Engineer: The target is V-type ATP synthase subunit F from Bacillota.

Target sequence: MKFFVLSDKPDVYLGMRLAGMDGAVVENRTEALDKIREIVAAKEVGILLITGELMDQCEPELTAIRRDNRLPVMTRISDRSGESATKGLERYVHESLGINL

Starting minibinder: SPSKEDEKQAKEVYKFSVKYLKKNGVKPEEIRKFKRLYKKMKKEGFTPFEVIIGLVIAVKILLN

Analyst: All structures and binding outcomes here are computed predictions, not laboratory measurements.

Engineer: Binder Phe46 rests on target Leu89 and Tyr92, and Lys60 on target Ala19. Does Phe46Leu + Lys60Ile do anything to binding?

Analyst: Not really; it is predicted to be neutral, so the starting design stays. Leu46 only grazes Leu89 while Ile60 adds target Gly20, so losses and gains may cancel.

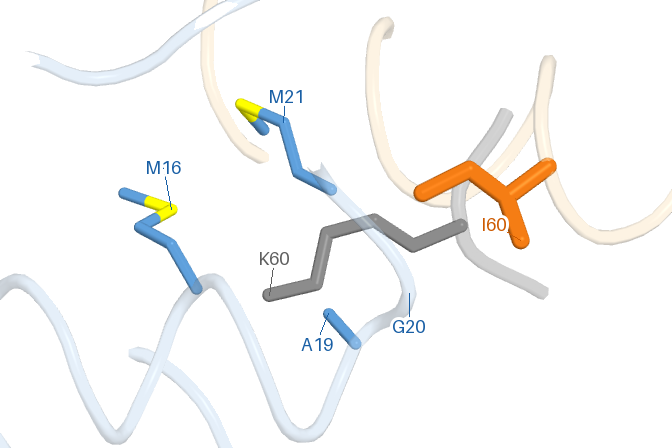
Lys60Ile near target Ala19 and Gly20, with the old side chain gray, the new one orange and target residues blue. Dashes in these pictures mark polar contacts in a single prediction; a bond that most other predictions lack is treated as absent in the text.

Engineer: Binder Lys33 and, faintly, Phe34 touch target Leu97; Phe49 meets target Arg76, and Val56 target Leu49. What is expected from Lys33Glu + Phe34His + Phe49Leu + Val56Thr?

Analyst: Probably diminished binding. No reliable pose emerges, so contacts cannot explain it.

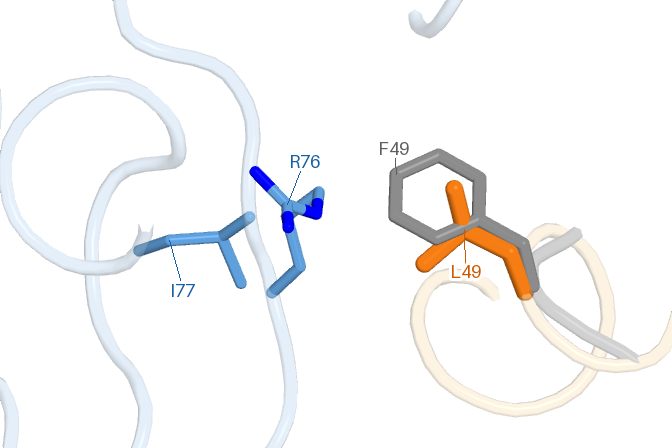
Phe49Leu, overlaid on the earlier pose, beside target Arg76 and Ile77.

Engineer: At two of those sites, is Phe49Glu + Val56Ala expected to increase affinity?

Analyst: Yes, an increase is expected, making this the best design so far. Glu49 lies against target Ile77 and Ser78, and Ala56 against target Phe3 and Met21. Glutamate may suit that partly polar edge, and alanine may let the helix sit closer.

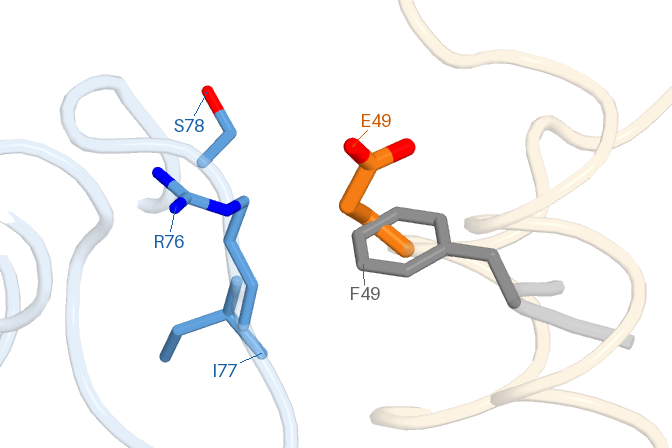
Phe49Glu with target Arg76, Ile77 and Ser78.

Engineer: Binder Phe16 covers target Gly46 and Ile47, and Phe46 still meets target Leu89 and Tyr92. What does Phe16Leu + Phe46Lys do?

Analyst: It enhances predicted binding, and both changes carry forward. Leu16 reaches target Leu71 and Val73, plausibly fitting that hydrophobic patch better. Lys46 keeps the old partners, probably through its hydrocarbon stem.

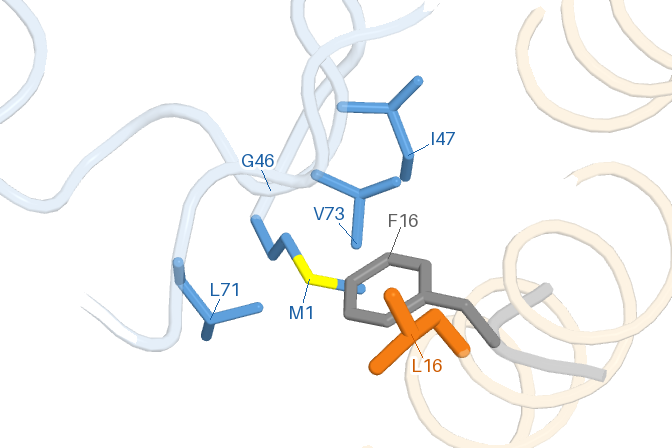
Phe16Leu among target Gly46, Ile47, Leu71 and Val73.

Engineer: Binder Tyr20 hydrogen-bonds to the backbone of target Met1, and Glu44 to target Tyr92. Does Tyr20Val + Glu44Ser raise, lower or preserve binding?

Analyst: It lowers it in the prediction. Val20 still touches Met1, but Ser44 hardly reaches Tyr92. Both hydrogen bonds vanish, a likely cause.

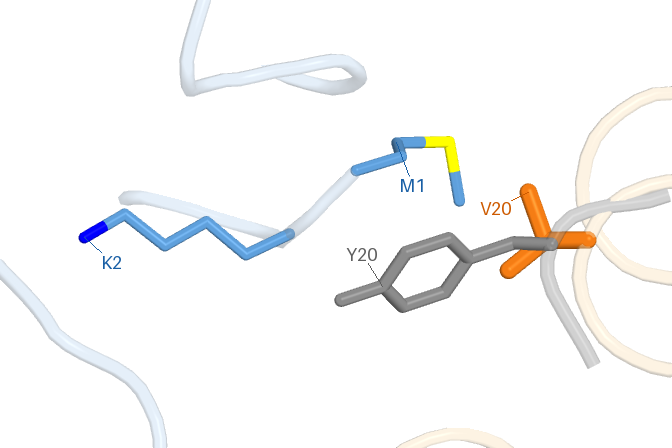
Tyr20Val beside target Met1 and Lys2.

Engineer: Binder Met41 leans on target Tyr92, while Glu49 now hydrogen-bonds to target Ser81 and the Ser78 backbone. Does Met41Leu + Glu49Phe favour binding?

Analyst: It strongly disfavours predicted binding. Leu41 keeps Tyr92 and Phe49 adds target Met16, but a phenyl ring cannot make those hydrogen bonds, which may explain the drop.

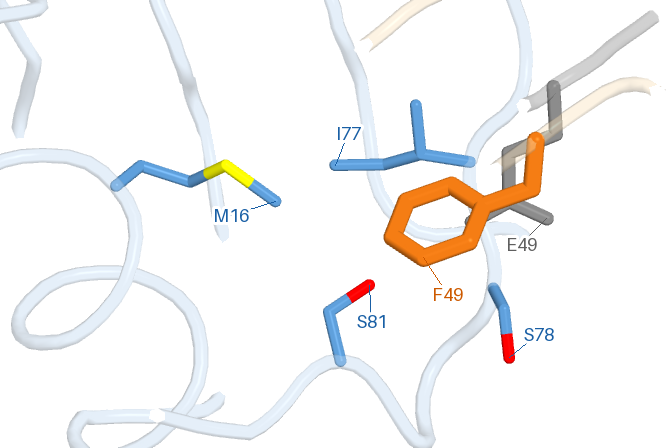
Glu49Phe with target Met16, Ile77, Ser78 and Ser81.

Engineer: Binder Phe34 brushes target Leu97. Lys40, Met41 and Lys46 surround target Tyr92, with Lys40 also hydrogen-bonding to target Ser96. Does Phe34Met + Lys40Ile + Met41Val + Lys46Ile affect binding?

Analyst: Yes, it weakens predicted binding greatly. Ile40 loses Ser96 and nearly leaves Tyr92, while Ile46 loses target Leu89. These short, branched side chains may lack the reach.

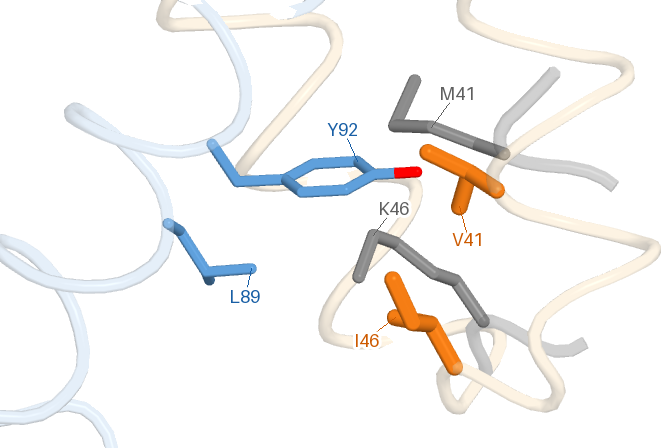
Lys46Ile and Met41Val near target Leu89 and Tyr92.

Engineer: Binder Glu5 has no steady partner, Val13 touches target Phe3 and Ile47, Ile52 meets target Thr75, and Gly54 skims target Leu89 and Val93. What is expected from Glu5Gln + Val13Ala + Ile52Thr + Gly54Ala?

Analyst: Probably improved binding, and this becomes the best design so far. Ala13 keeps Ile47, Thr52 adds target Leu49, and Gln5 and Ala54 make only faint contact. Smaller residues may seat better against the target's strands, and alanine may steady the third helix.

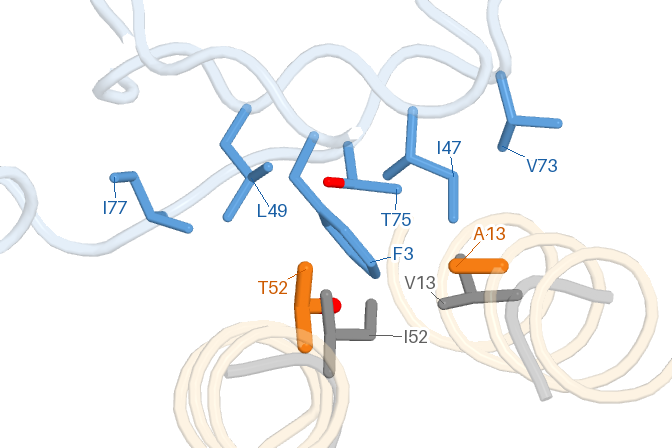
Val13Ala and Ile52Thr facing target Phe3, Ile47, Leu49 and Thr75.

Engineer: Binder Ala13, Glu49 and Leu62 touch target Ile47, Ile77 and Leu97 respectively, and Glu50 grazes target Leu89. Should Ala13Val + Glu49Tyr + Glu50Met + Leu62Ile increase affinity?

Analyst: No; a large decrease is expected. Val13 regains target Phe3 and Tyr49 spreads onto target Arg76 and Ser78, so more contact is no guarantee. Losing glutamate beside that arginine may matter.

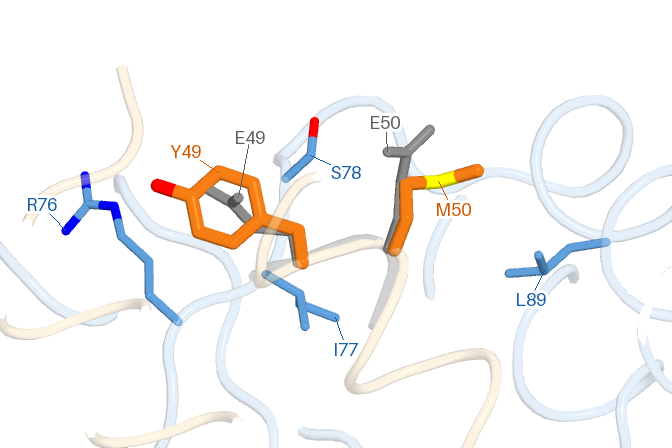
Glu49Tyr and Glu50Met near target Arg76, Ile77, Ser78 and Leu89.

Engineer: Binder Glu12 lies on target Val73, and Glu50 is barely at target Leu89. What does Glu12Phe + Glu50Ile do?

Analyst: It impairs predicted binding. Phe12 adds target Leu71 and Ile50 settles on Leu89, though binder Gln9 leaves target Thr75. The contacts give no clear explanation.

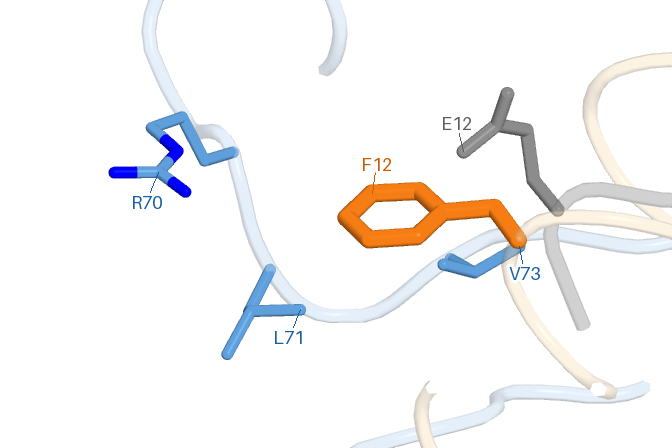
Glu12Phe with target Arg70, Leu71 and Val73.

Engineer: Binder Ala10 and Leu55 skim target Thr75 and Phe3, while Glu49 and Leu62 meet target Ile77 and Leu97. Does Ala10Gly + Glu49Met + Leu55Trp + Leu62Phe raise, lower or preserve binding?

Analyst: It lowers predicted binding sharply, although Trp55 covers target Phe3 and Ile47, and Met49 adds target Arg76 and Ser78. Crowding, a helix loosened by glycine or the lost glutamate could each contribute.

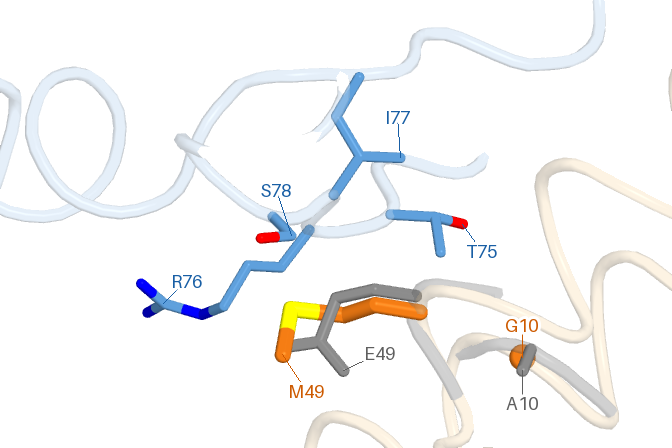
Glu49Met and Ala10Gly along target Thr75, Arg76, Ile77 and Ser78.

Engineer: Binder Leu16 sits on target Gly46, Ile47 and Leu71, and Lys40 on target Tyr92 and Ser96. Ile57 contacts target Leu89, Glu90 and Val93, and Ala58 brushes target Val93 and Leu97. Does Leu16Glu + Lys40Tyr + Ile57Lys + Ala58Ile favour binding?

Analyst: It heavily disfavours predicted binding, and the pose moves. Glu16 forms a salt bridge with target Arg70, but Lys57 abandons its partners for target Ala19. Placing charges on hydrophobic patches is probably costly.

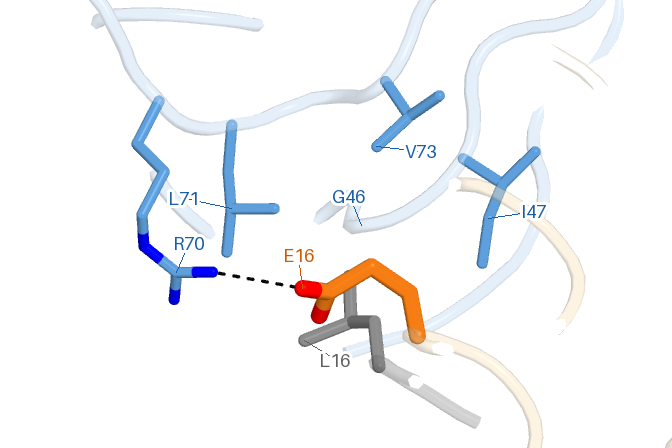
Leu16Glu near target Ile47, Arg70 and Leu71.

Engineer: Besides that leucine, binder Lys46, Glu49 and Leu62 touch target Tyr92, Ile77 and Leu97. Does Leu16Ala + Lys46Glu + Glu49Ala + Leu62Ile affect binding?

Analyst: Yes, it weakens predicted binding greatly. Ala16 scarcely reaches the target, and binder residues 40, 44 and 46 stop packing against Tyr92. Thinner coverage of both patches is the likely reason.

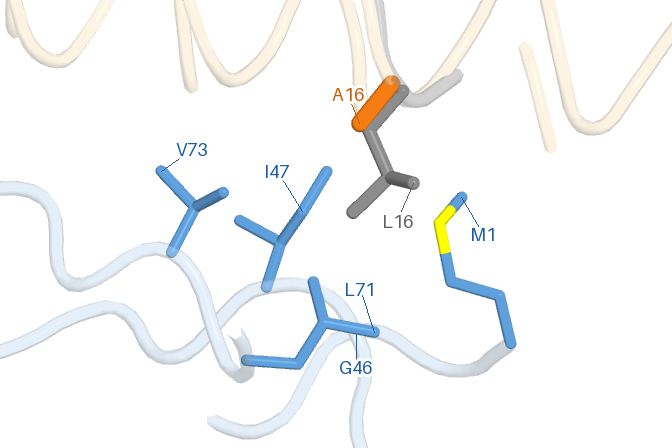
Leu16Ala facing target Met1, Ile47 and Leu71.

Engineer: Binder Lys33 rests on target Leu97, and Ala56 on target Phe3 and Met21. What is expected from Lys33Met + Ala56Met?

Analyst: Probably diminished binding. Met33 keeps Leu97 and Met56 adds target Leu49, but that bulk may hold the helix away.

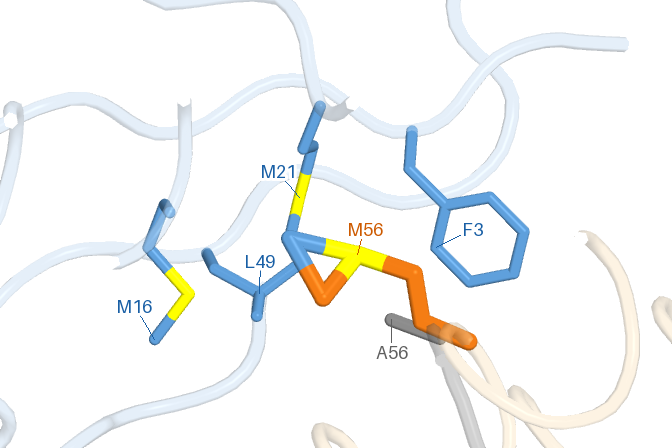
Ala56Met among target Phe3, Met16, Met21 and Leu49.

Engineer: Binder Lys33, Lys46 and Lys60 meet target Leu97, Tyr92 and Gly20, and Glu50 skims target Leu89. Should Lys33Met + Lys46Arg + Glu50Arg + Lys60Met increase affinity?

Analyst: No; a decrease is expected. Arg50 reaches Leu89 and Met60 moves to target Phe3, while binder Glu44 and Ala56 lose packing against target Tyr92 and Met21. Those losses may outweigh the gains.

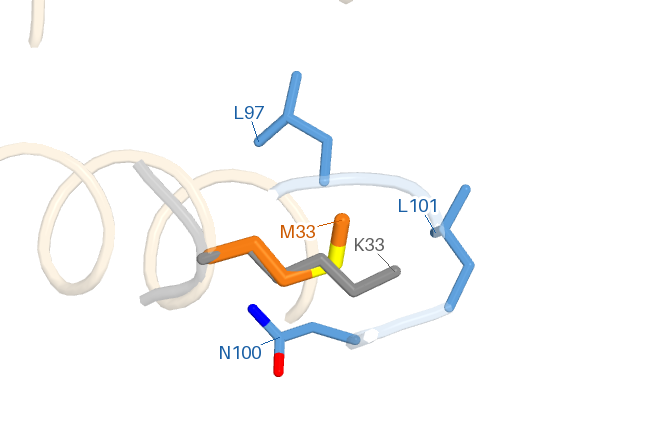
Lys33Met beside target Leu97, Asn100 and Leu101.

Engineer: Binder Asp6 touches target Arg76, and Ala13 target Ile47. What does Asp6Glu + Ala13Val do?

Analyst: It impairs predicted binding. Glu6 nearly loses Arg76, and Val13 adds target Phe3 while binder Gln9 and Thr52 leave target Thr75 and Leu49. Valine may wedge the surfaces apart.

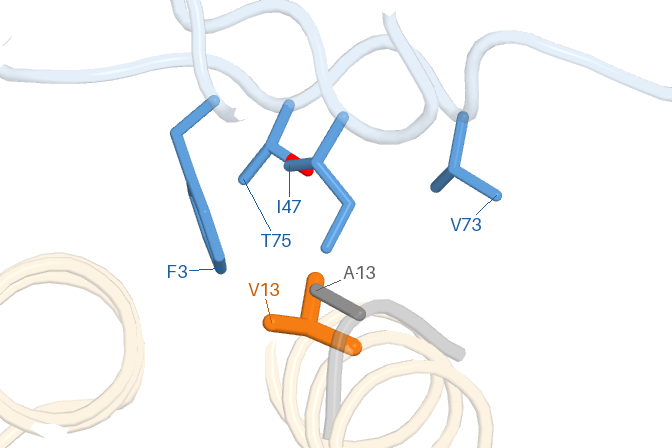
Ala13Val with target Phe3, Ile47, Val73 and Thr75.

Engineer: Binder Asp6, Gln9 and Glu12 touch target Arg76, Thr75 and Val73, and Ala56 target Phe3 and Met21. Does Asp6Glu + Gln9Asp + Glu12Phe + Ala56Gly raise, lower or preserve binding?

Analyst: It raises predicted binding, and all four changes stay. Asp9 forms a salt bridge with target Arg66, and Phe12 covers target Arg70, Leu71 and Val73. Glu6 has no steady partner, and Gly56 makes only faint contact. Glu6 and Phe12 also appear in losing variants, so the salt bridge or the room left by glycine may be what helps.

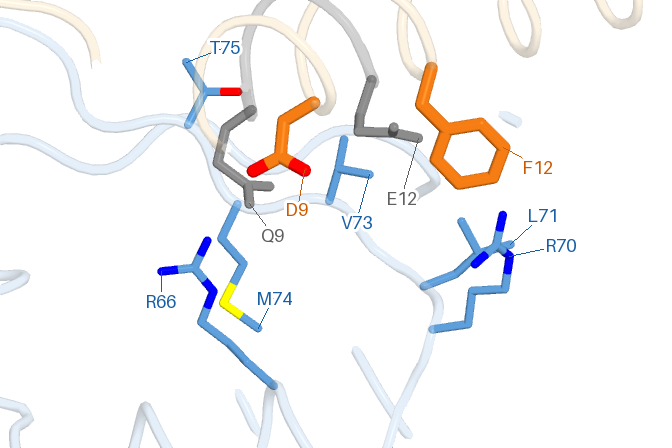
Gln9Asp and Glu12Phe with target Arg66, Arg70, Leu71 and Val73.

Engineer: Which design is best overall?

Analyst: This last variant, predicted to bind far better than the start: SPSKQEEKDAKFAYKLSVKYLKKNGVKPEEIRKFKRLYKKMKKEGKTPEEVTIALGIAVKILLN

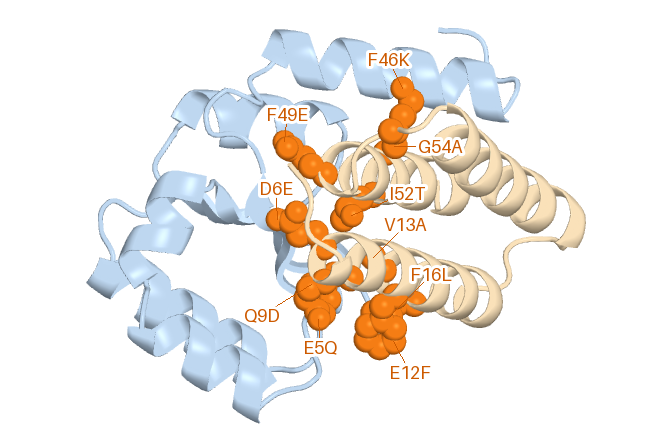
The final complex, with the target pale blue, the binder pale orange and side chains that differ from the start as orange spheres.

Engineer: What does this target want from a binder?

Analyst: The predictions favour hydrophobic coverage with polar partners at the edges, though changes always come in groups, so individual credit is inferred. Binder Leu16 and Phe12 cover the patch around target Ile47, Leu71 and Val73. Ile53, Ile57, Ile61 and Leu62 line the target helix from Leu89 to Leu97. Long side chains at binder positions 40, 41, 44 and 46 surround target Tyr92.

At the edges, the predictions favour binder Asp9 against target Arg66, Glu49 by target Ser78 and Ser81, and Tyr20 on target Met1. Binder positions 13 and 56 do best when small. Avoid bulk there, charges at 16 or 57, shorter side chains around target Tyr92, and replacing Glu49, whose removal always accompanies a large predicted loss.